# Side-chain choices in a minibinder against an SIS domain protein

The target was an SIS domain-containing protein from Erysipelotrichales, or possibly one domain of it.

Target sequence: MKLEQQINKYYDSLTPNEQYICECILNHKNDCIRLSIDEFAIKYHISTSGLSRFSQKIQLSGYSELRAVLRLNESNQVKNNKSIDQLMDCYNKVIEDIDQKDCTKIFEKMNSANRIIVFGEDFFQGRVAKEMKRIFLPTGKIIYDAYGHDIIQTLKKFIQEDDIIFYISLNGQSPTIIELAQEMRMRGIYMVSITKMQSNMLARLCDDNLYTQSMQIPVNEHLKYDITTPYFILIELFYIKYKMYVNTAHIPNN

The starting design was a helical minibinder of 64 residues: MTDAELYADVERRLRRLIDNGVDFAAFLLLYLRQKGGNVNYDDFREALALLEKDDAEEEEYRRR

Modelled complex:
């Protein structure tokens, strides 16, 4: 099981102190791997018992297993140095994650919602939102796409309680999108996050989560290429799962 | 302007944006119609200004 999914799944069960510890670990993964529990606790002014409780609340046996998971994740990154092998692994992870995801509740909400809004945080995420709209046209589902930080205040004014919102973000950490999601959560609006597989505040605020992958491929010593295909793999498979859901709903079960 | 005149102006500008491919304008038009024009027209003018600016910038980009 992926560490980021465990953190997102159990985050609401953490005390504020344990949430602080969680963020401390995520911001200092290298120290967590290299230092003993005592050294890490001293350096960051946290308790060793708090580190153990955090680890156990996210369904690990303790801090030792947390360190082992972090080391394994770093070792796997080194192991996958070949460009094509890395891409295939990245694509397979997205496919596996969405295939195993139970989307039934999301699809029920999409069918009952007055309007479906897909909001992209930035320009690229806006392109993903527009493609999601295009893909769903044959289903008769009308999706309204929007993107960018400057439209957020307008979006707040026109969203209604019987709408559903999908958020497309890379990191899920932008203060403005988090404020939007917090306000919509207070209003009881059903929300789904689409982010890369990582611990993030947007995913924690939403009613449900879809995860994609991201990686950078060096072009030269100064330039990196951010792959984009995993987002499109996700929304296409999400659409295919929706078609399967609709077809099952039309089949008599009794 | 009367409410009827405001409605007509907002609706016309939203339809122009929709014709230009600004899909969010359709979301706003649906909202306008569902409320029967019982809306805050300053909110619509603000939204239209933003979308019309973005539409103009998109057109300029495509010409490069």
């Amino acid at each position: 099981m992926k560490l980021e999914q465990q953190i997102n799944k159990y985050y609401d069960s953490l005390t504020p102190n344990e949430q602080y510890i969680c963020e401390c670990i995520l911001n200092h993964k290298n120290d967590c791997i290299r230092l003993s529990i005592d050294e890490f606790a001293i350096k960051y002014h946290i308790s060793t018992s708090g580190l153990s409780r955090f680890s156990q609340k996210i369904q690990l046996s303790g801090y030792s297993e947390l360190r082992a998971v972090l080391r394994l994740n770093e070792s796997n990154q080194v192991k996958n140095n070949k460009s094509i092998d890395q891409l295939m692994d990245c694509y397979n992870k997205v496919i596996e994650d969405i295939d195993q995801k139970d989307c039934t509740k999301i699809f029920e909400k999409m069918n009952s919602a007055n309007r479906i809004i897909v909001f992209g945080e930035d320009f690229f995420q806006g392109r993903v939102a527009k493609e999601m709209k295009r893909i769903f046209l044959p289903t008769g589902k009308i999706i309204y796409d929007a993107y960018g930080h400057d439209i957020i205040q307008t979006l707040k004014k026109f969203i209604q309680e019987d709408d559903i919102i999908f958020y497309i973000s890379l990191n899920g950490q932008s203060p403005t999108i988090i404020e939007l999601a917090q306000e919509m959560r207070m209003r009881g609006i059903y929300m789904v996050s689409i982010t890369k597989m990582q611990s993030n505040m947007l995913a924690r605020l939403c009613d449900d989560n879809l995860y994609t992958q991201s990686m950078q491929i060096p072009v030269n010593e100064h330039l990196k290429y951010d792959i984009t295909t995993p987002y499109f793999i996700l929304i296409e498979l999400f659409y295919i799962k929706y078609k399967m859901y609709v077809n099952t709903a039309h089949i008599p079960n009794n | 302007m009367t409410d009827a005149e405001l409605y007509a102006d907002v609706e016309r500008r939203l339809r122009r944006l929709i014709d230009n491919g600004v899909d969010f304008a359709a979301f706003l038009l649906l909202y306008l119609r569902q409320k029967g024009g019982n809306v805050n027209y300053d909110d619509f003018r603000e939204a239209l200004a933003l979308l019309e600016k973005d539409d103009a910038e998109e057109e300029e980009y495509r010409r490069r």

The target site spanned strands, helices and loops. It mixed nonpolar and aromatic residues, including I117, Y144, Y147, I151 and F158, with charged ones such as R115, K133, D145, D150 and K157. All structures and binding effects described here were computed, and none was measured.

Each mutant was made from the current lead, the best design up to that point, and compared with it.

## Helices 2 and 3 of the binder

The first mutant combined D23L, A26V and L28A in helix 2 with L50I in helix 3. The starting design could not be placed reliably on the target, so none of its residues had known partners. Predicted binding was reduced. The mutant's placement was uncertain too, and no single substitution could be blamed.

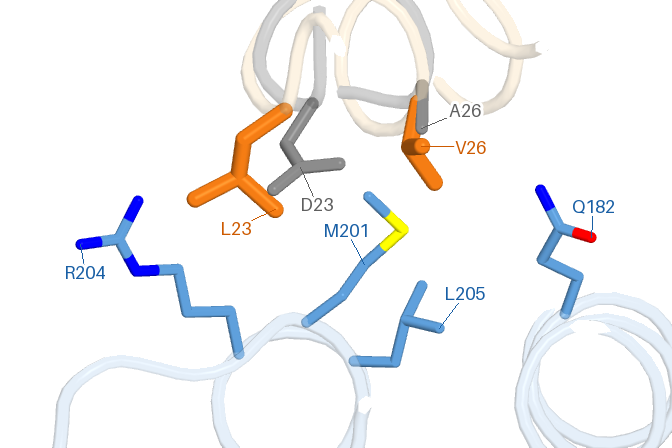
D23L and A26V near target Q182, M201, R204 and L205, with the old binder laid onto the new pose, old side chains in gray, new ones in orange and target residues in blue. Throughout, dashed lines are the polar contacts of just the one model drawn; some don't hold up in repeat predictions, and the text doesn't count them.

L30A shortened a helix 2 leucine and gave a poorer predicted binder. No dependable binding mode emerged to explain why, although useful nonpolar surface may have been lost.

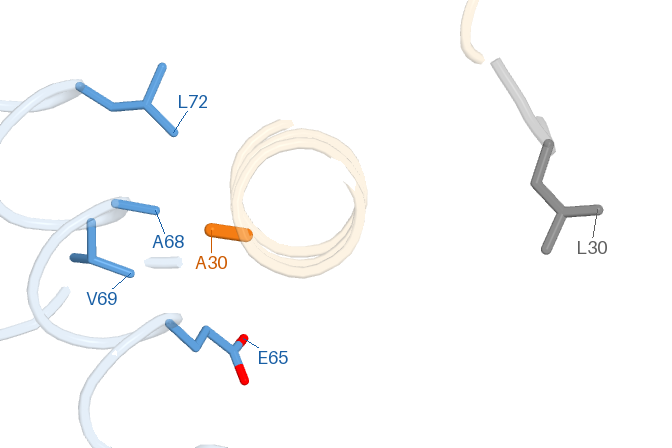
L30A near target E65, A68, V69 and L72, with the old binder laid onto the new pose.

L51W put a bulky aromatic ring on helix 3. By the model, this mutant was less likely to bind. With its position unresolved, contacts offered no reason.

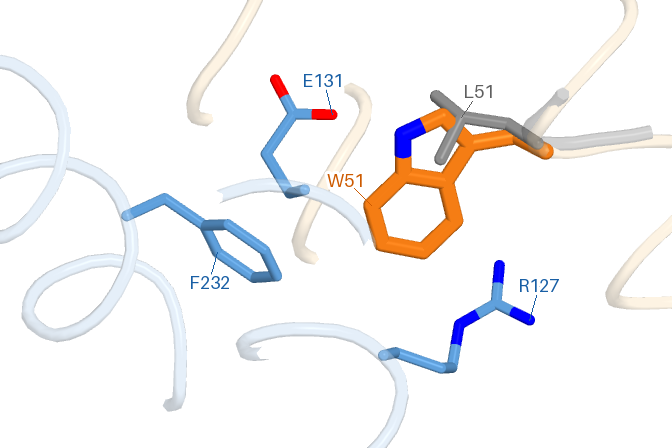
L51W near target R127, E131 and F232, with the old binder superimposed on the new pose.

Q34Y exchanged a flexible amide on helix 2 for a phenol ring. Predicted binding fell, and the complex was again too uncertain to interpret.

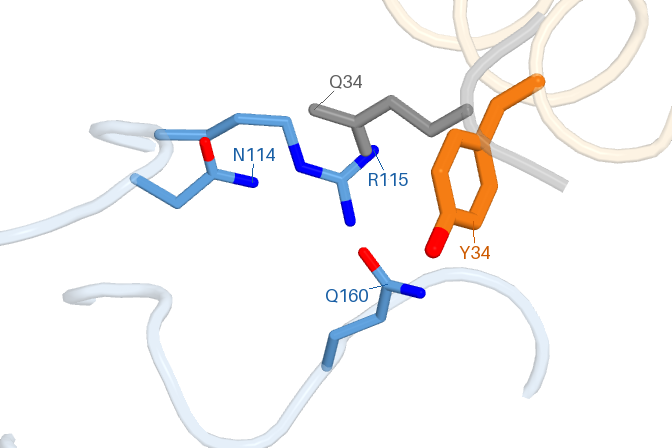
Q34Y beside target N114, R115 and Q160.

F27Q, L30F and K35Q in helix 2 came together with D43I in helix 3. The result was a poorer predicted binder with no settled placement, and the changes in size and charge could not be separated.

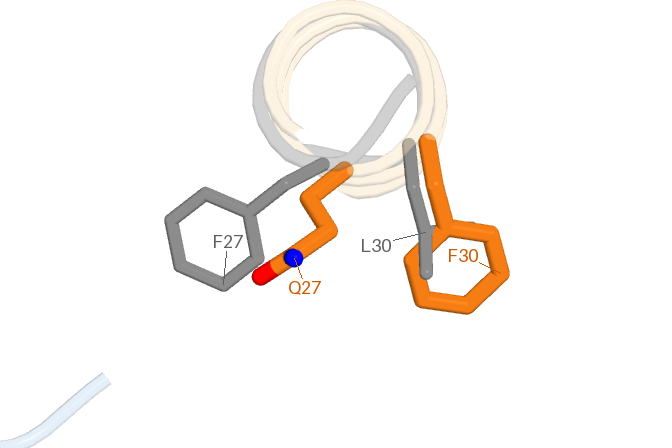
F27Q and L30F, with the old binder laid onto the new pose and no target residue near enough to draw.

Y31F removed a hydroxyl from helix 2 while keeping the ring. Predicted binding was essentially unchanged, and the binding mode stayed undefined.

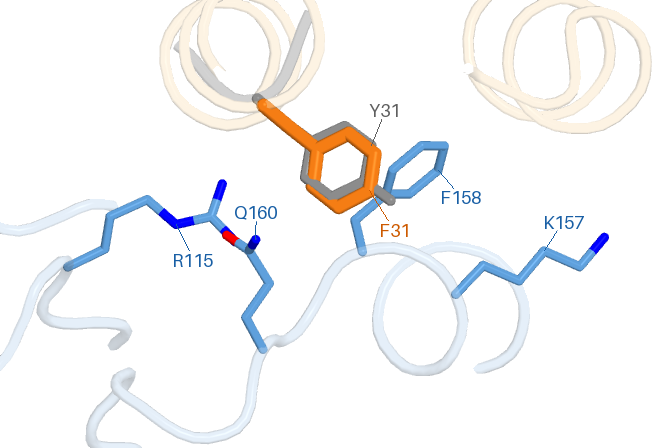
Y31F with target R115, K157, F158 and Q160.

D23L, now alone, replaced an acid with a nonpolar side chain. It made little difference to predicted binding, and placement remained doubtful. The first mutant's decline therefore probably involved its other substitutions. The starting design was still the current lead.

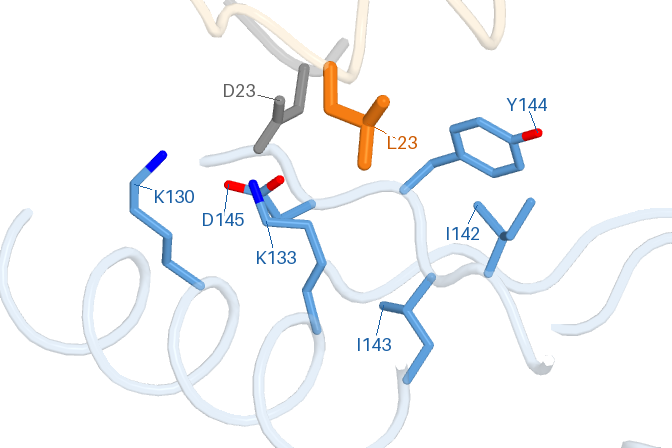
D23L near target K130, K133, Y144 and D145.

D54R reversed a charge on helix 3. Predicted binding was greatly improved, and this mutant became the current lead. The binder now took a well-defined position, in which R54 formed a salt bridge with target D150, lay against target Y147 and hydrogen-bonded to that tyrosine's backbone. Arginine probably suited this spot because its long side chain could rest on the ring while its positive tip reached an acid that aspartate would have repelled.

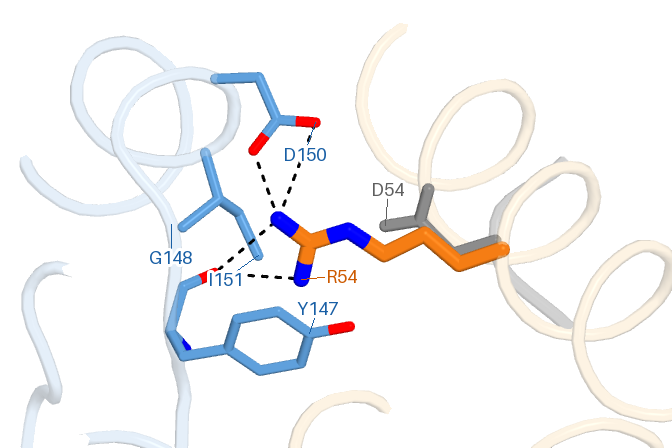
D54R with target Y147, G148, D150 and I151.

## The target surfaces around F158 and K133

F27D replaced a helix 2 ring that nestled among target R115, I117, Y144, F158 and I159. The mutant was far less likely to bind, by the model, and lost its defined placement. Aspartate presumably could not fill this largely nonpolar patch, where burying a charge would also be costly.

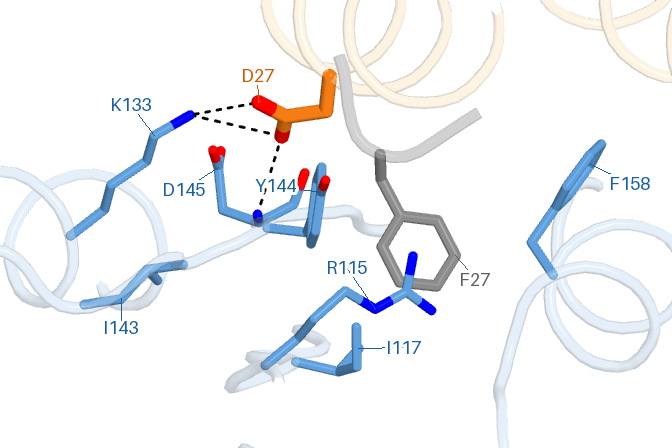
F27D among target R115, I117, Y144 and F158.

The next mutant carried D23K, L28F, Y31F and K35S, all in helix 2. Binder D23 had formed a salt bridge with target K133 while lying close to the like-charged target D145. L28 and Y31 had touched target F158, and Y31 also met target Q160, which K35 only grazed. Predicted binding dropped sharply, leaving no trustworthy contacts. Repulsion between the new lysine and K133, or crowding at F158, may have contributed, but this mutant isolated neither.

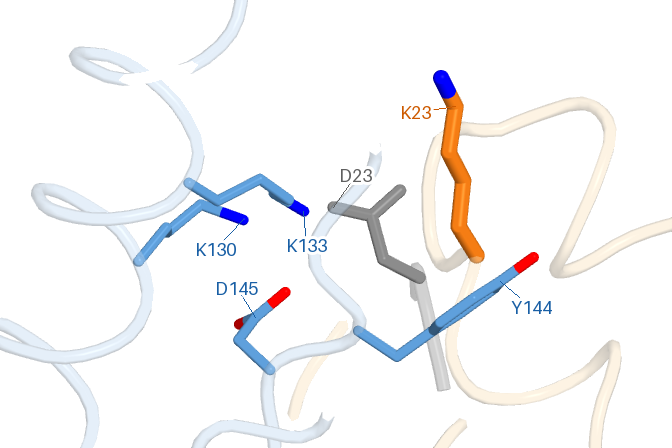
D23K near target K130, K133, Y144 and D145.

D23S put a small, neutral hydroxyl in place of that same acid beside target K133 and D145. Predicted binding improved, and the current lead now carried D23S with D54R. S23 still touched K133 and hydrogen-bonded to both the side chain and backbone of D145, while binder F24 gained contact with target T154. Turning a repulsion into hydrogen bonds apparently outweighed the lost salt bridge. Leucine had also removed the charge, though before D54R was present, but its side chain could make no such bonds.

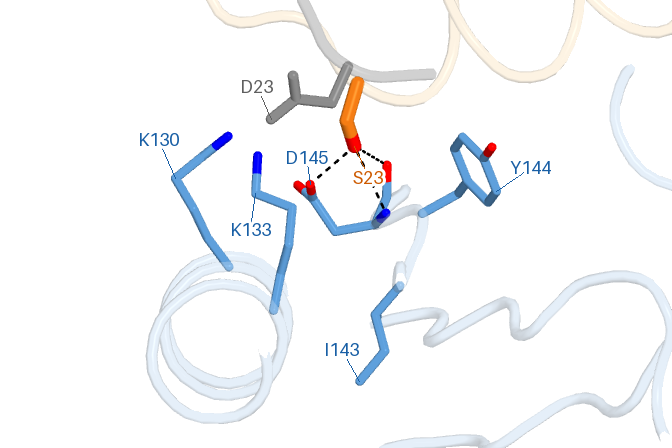
D23S beside target K130, K133, Y144 and D145.

A26I and L28K in helix 2 were combined with D43S and F44L in helix 3. Binder A26 had rested on target Y144, while L28, D43 and F44 all met target F158, and D43 also paired with target K157. This was a much poorer predicted binder that could no longer be positioned reliably. Plausible causes included a charge beside F158, a lost ring, a lost salt bridge and extra bulk at Y144.

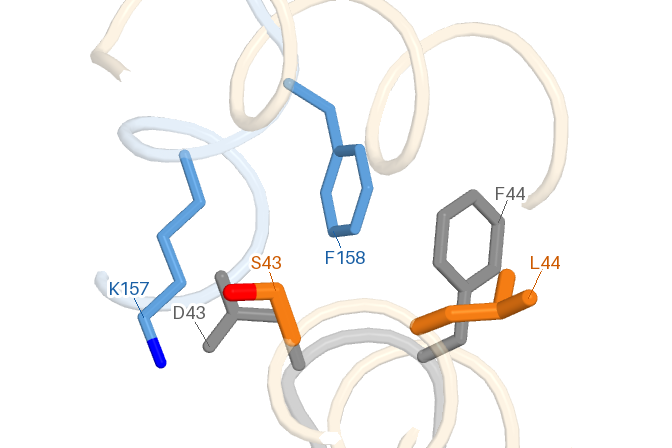
D43S and F44L near target K157 and F158, with the mutant laid onto the earlier design's pose.

## The rim near target R115 and Q160

K35N shortened and neutralized the helix 2 lysine that brushed target Q160. The model rated this mutant more likely to bind, making it the current lead. N35 itself still scarcely reached Q160, but binder S23 gained packing against target D145, as did binder Y31 against target R115. The helix may have settled differently, since the contact at position 35 did not explain the gain.

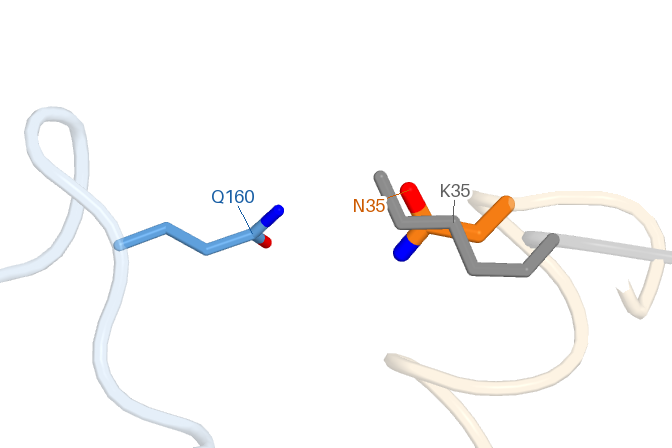
K35N beside target Q160.

Another mutant combined N20H, L30H, N35K and E58R. Binder N20, in helix 1, had no lasting partner on the target. L30 leaned on target R115, N35 skimmed target Q160, and E58, in helix 3, hydrogen-bonded to target Y147. Predicted binding was improved, and all four substitutions entered the current lead, returning lysine to position 35.

H30 kept the R115 contact, K35 remained marginal, and neither H20 nor R58 engaged the target steadily. Binder S23 gained a hydrogen bond to target K133, whereas Y31 lost its packing against R115 and Q34 its hydrogen bond to target N114. These mixed changes did not clearly account for the result, and no one substitution could take the credit.

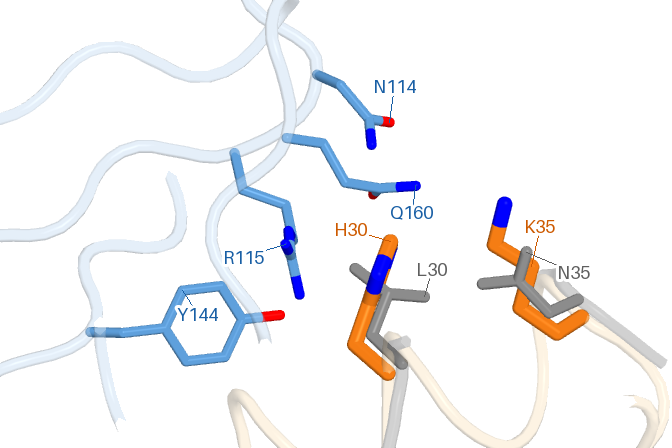
L30H and N35K with target N114, R115, Y144 and Q160.

## The target strand at Y144 and D145

S23K replaced the serine that hydrogen-bonded to target K133 and D145. Predicted binding was greatly reduced, and the current lead was kept. K23 made only glancing contact with K133. Binder G21 lost its backbone hydrogen bond to target K130, and binder F24 lost both its contact with target I117 and its backbone-to-backbone bond with D145. Although lysine might have been expected to pair with D145, its length and its charge near two target lysines probably displaced this end of the helix.

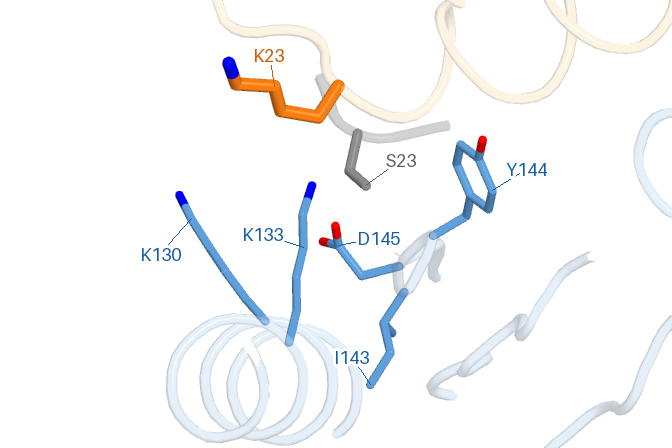
S23K near target K130, K133, Y144 and D145.

A26L enlarged the helix 2 alanine lying against target Y144. It gave a poorer predicted binder and was not carried forward. L26 still touched Y144, and binder A47 gained contact with target F158, but the same backbone hydrogen bonds from G21 and F24 disappeared. The larger side chain likely propped the helix away from the strand.

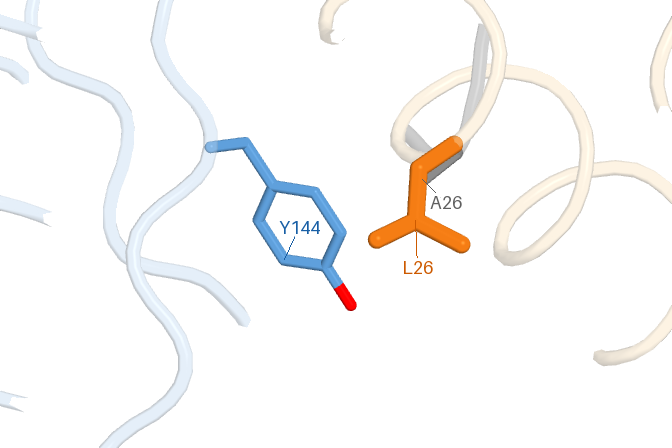
A26L beside target Y144.

## The interface as a whole

The best design carried N20H, D23S, L30H, D54R and E58R. It was a far better predicted binder than the starting design, with a confidently modelled interface.

Its sequence was: MTDAELYADVERRLRRLIDHGVSFAAFLLHYLRQKGGNVNYDDFREALALLEKRDAEREEYRRR

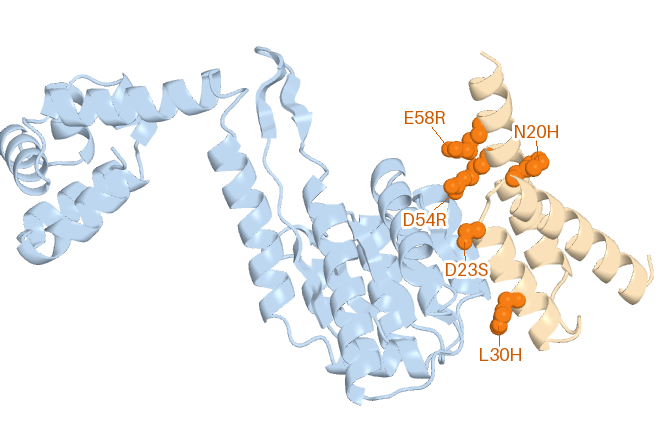
The final complex, with the target in pale blue, the binder in pale orange and side chains that differ from the start as orange spheres.

The predictions favored a nonpolar center on binder helix 2. F24 lay against target I117, A146, I151, T154 and L155, while binder F27, L28 and Y31, joined by F44 from helix 3, gathered around target F158. The case for a large nonpolar side chain was most direct at position 27, and elsewhere it rested mainly on modelled contacts.

Along helix 3, the favored design matched the target's charges. It had arginine at position 54 for target D150 and Y147, and acids at 43 and 46 for target K157, with L50 covering target D150 and I151.

Near the start of helix 2, the predictions favored small side chains: a hydrogen-bonding serine at 23 and alanine at 26, which appeared to let the binder's backbone reach target K130 and D145. They argued against lysine at 23, added bulk at 26 and an acid in place of the ring at 27.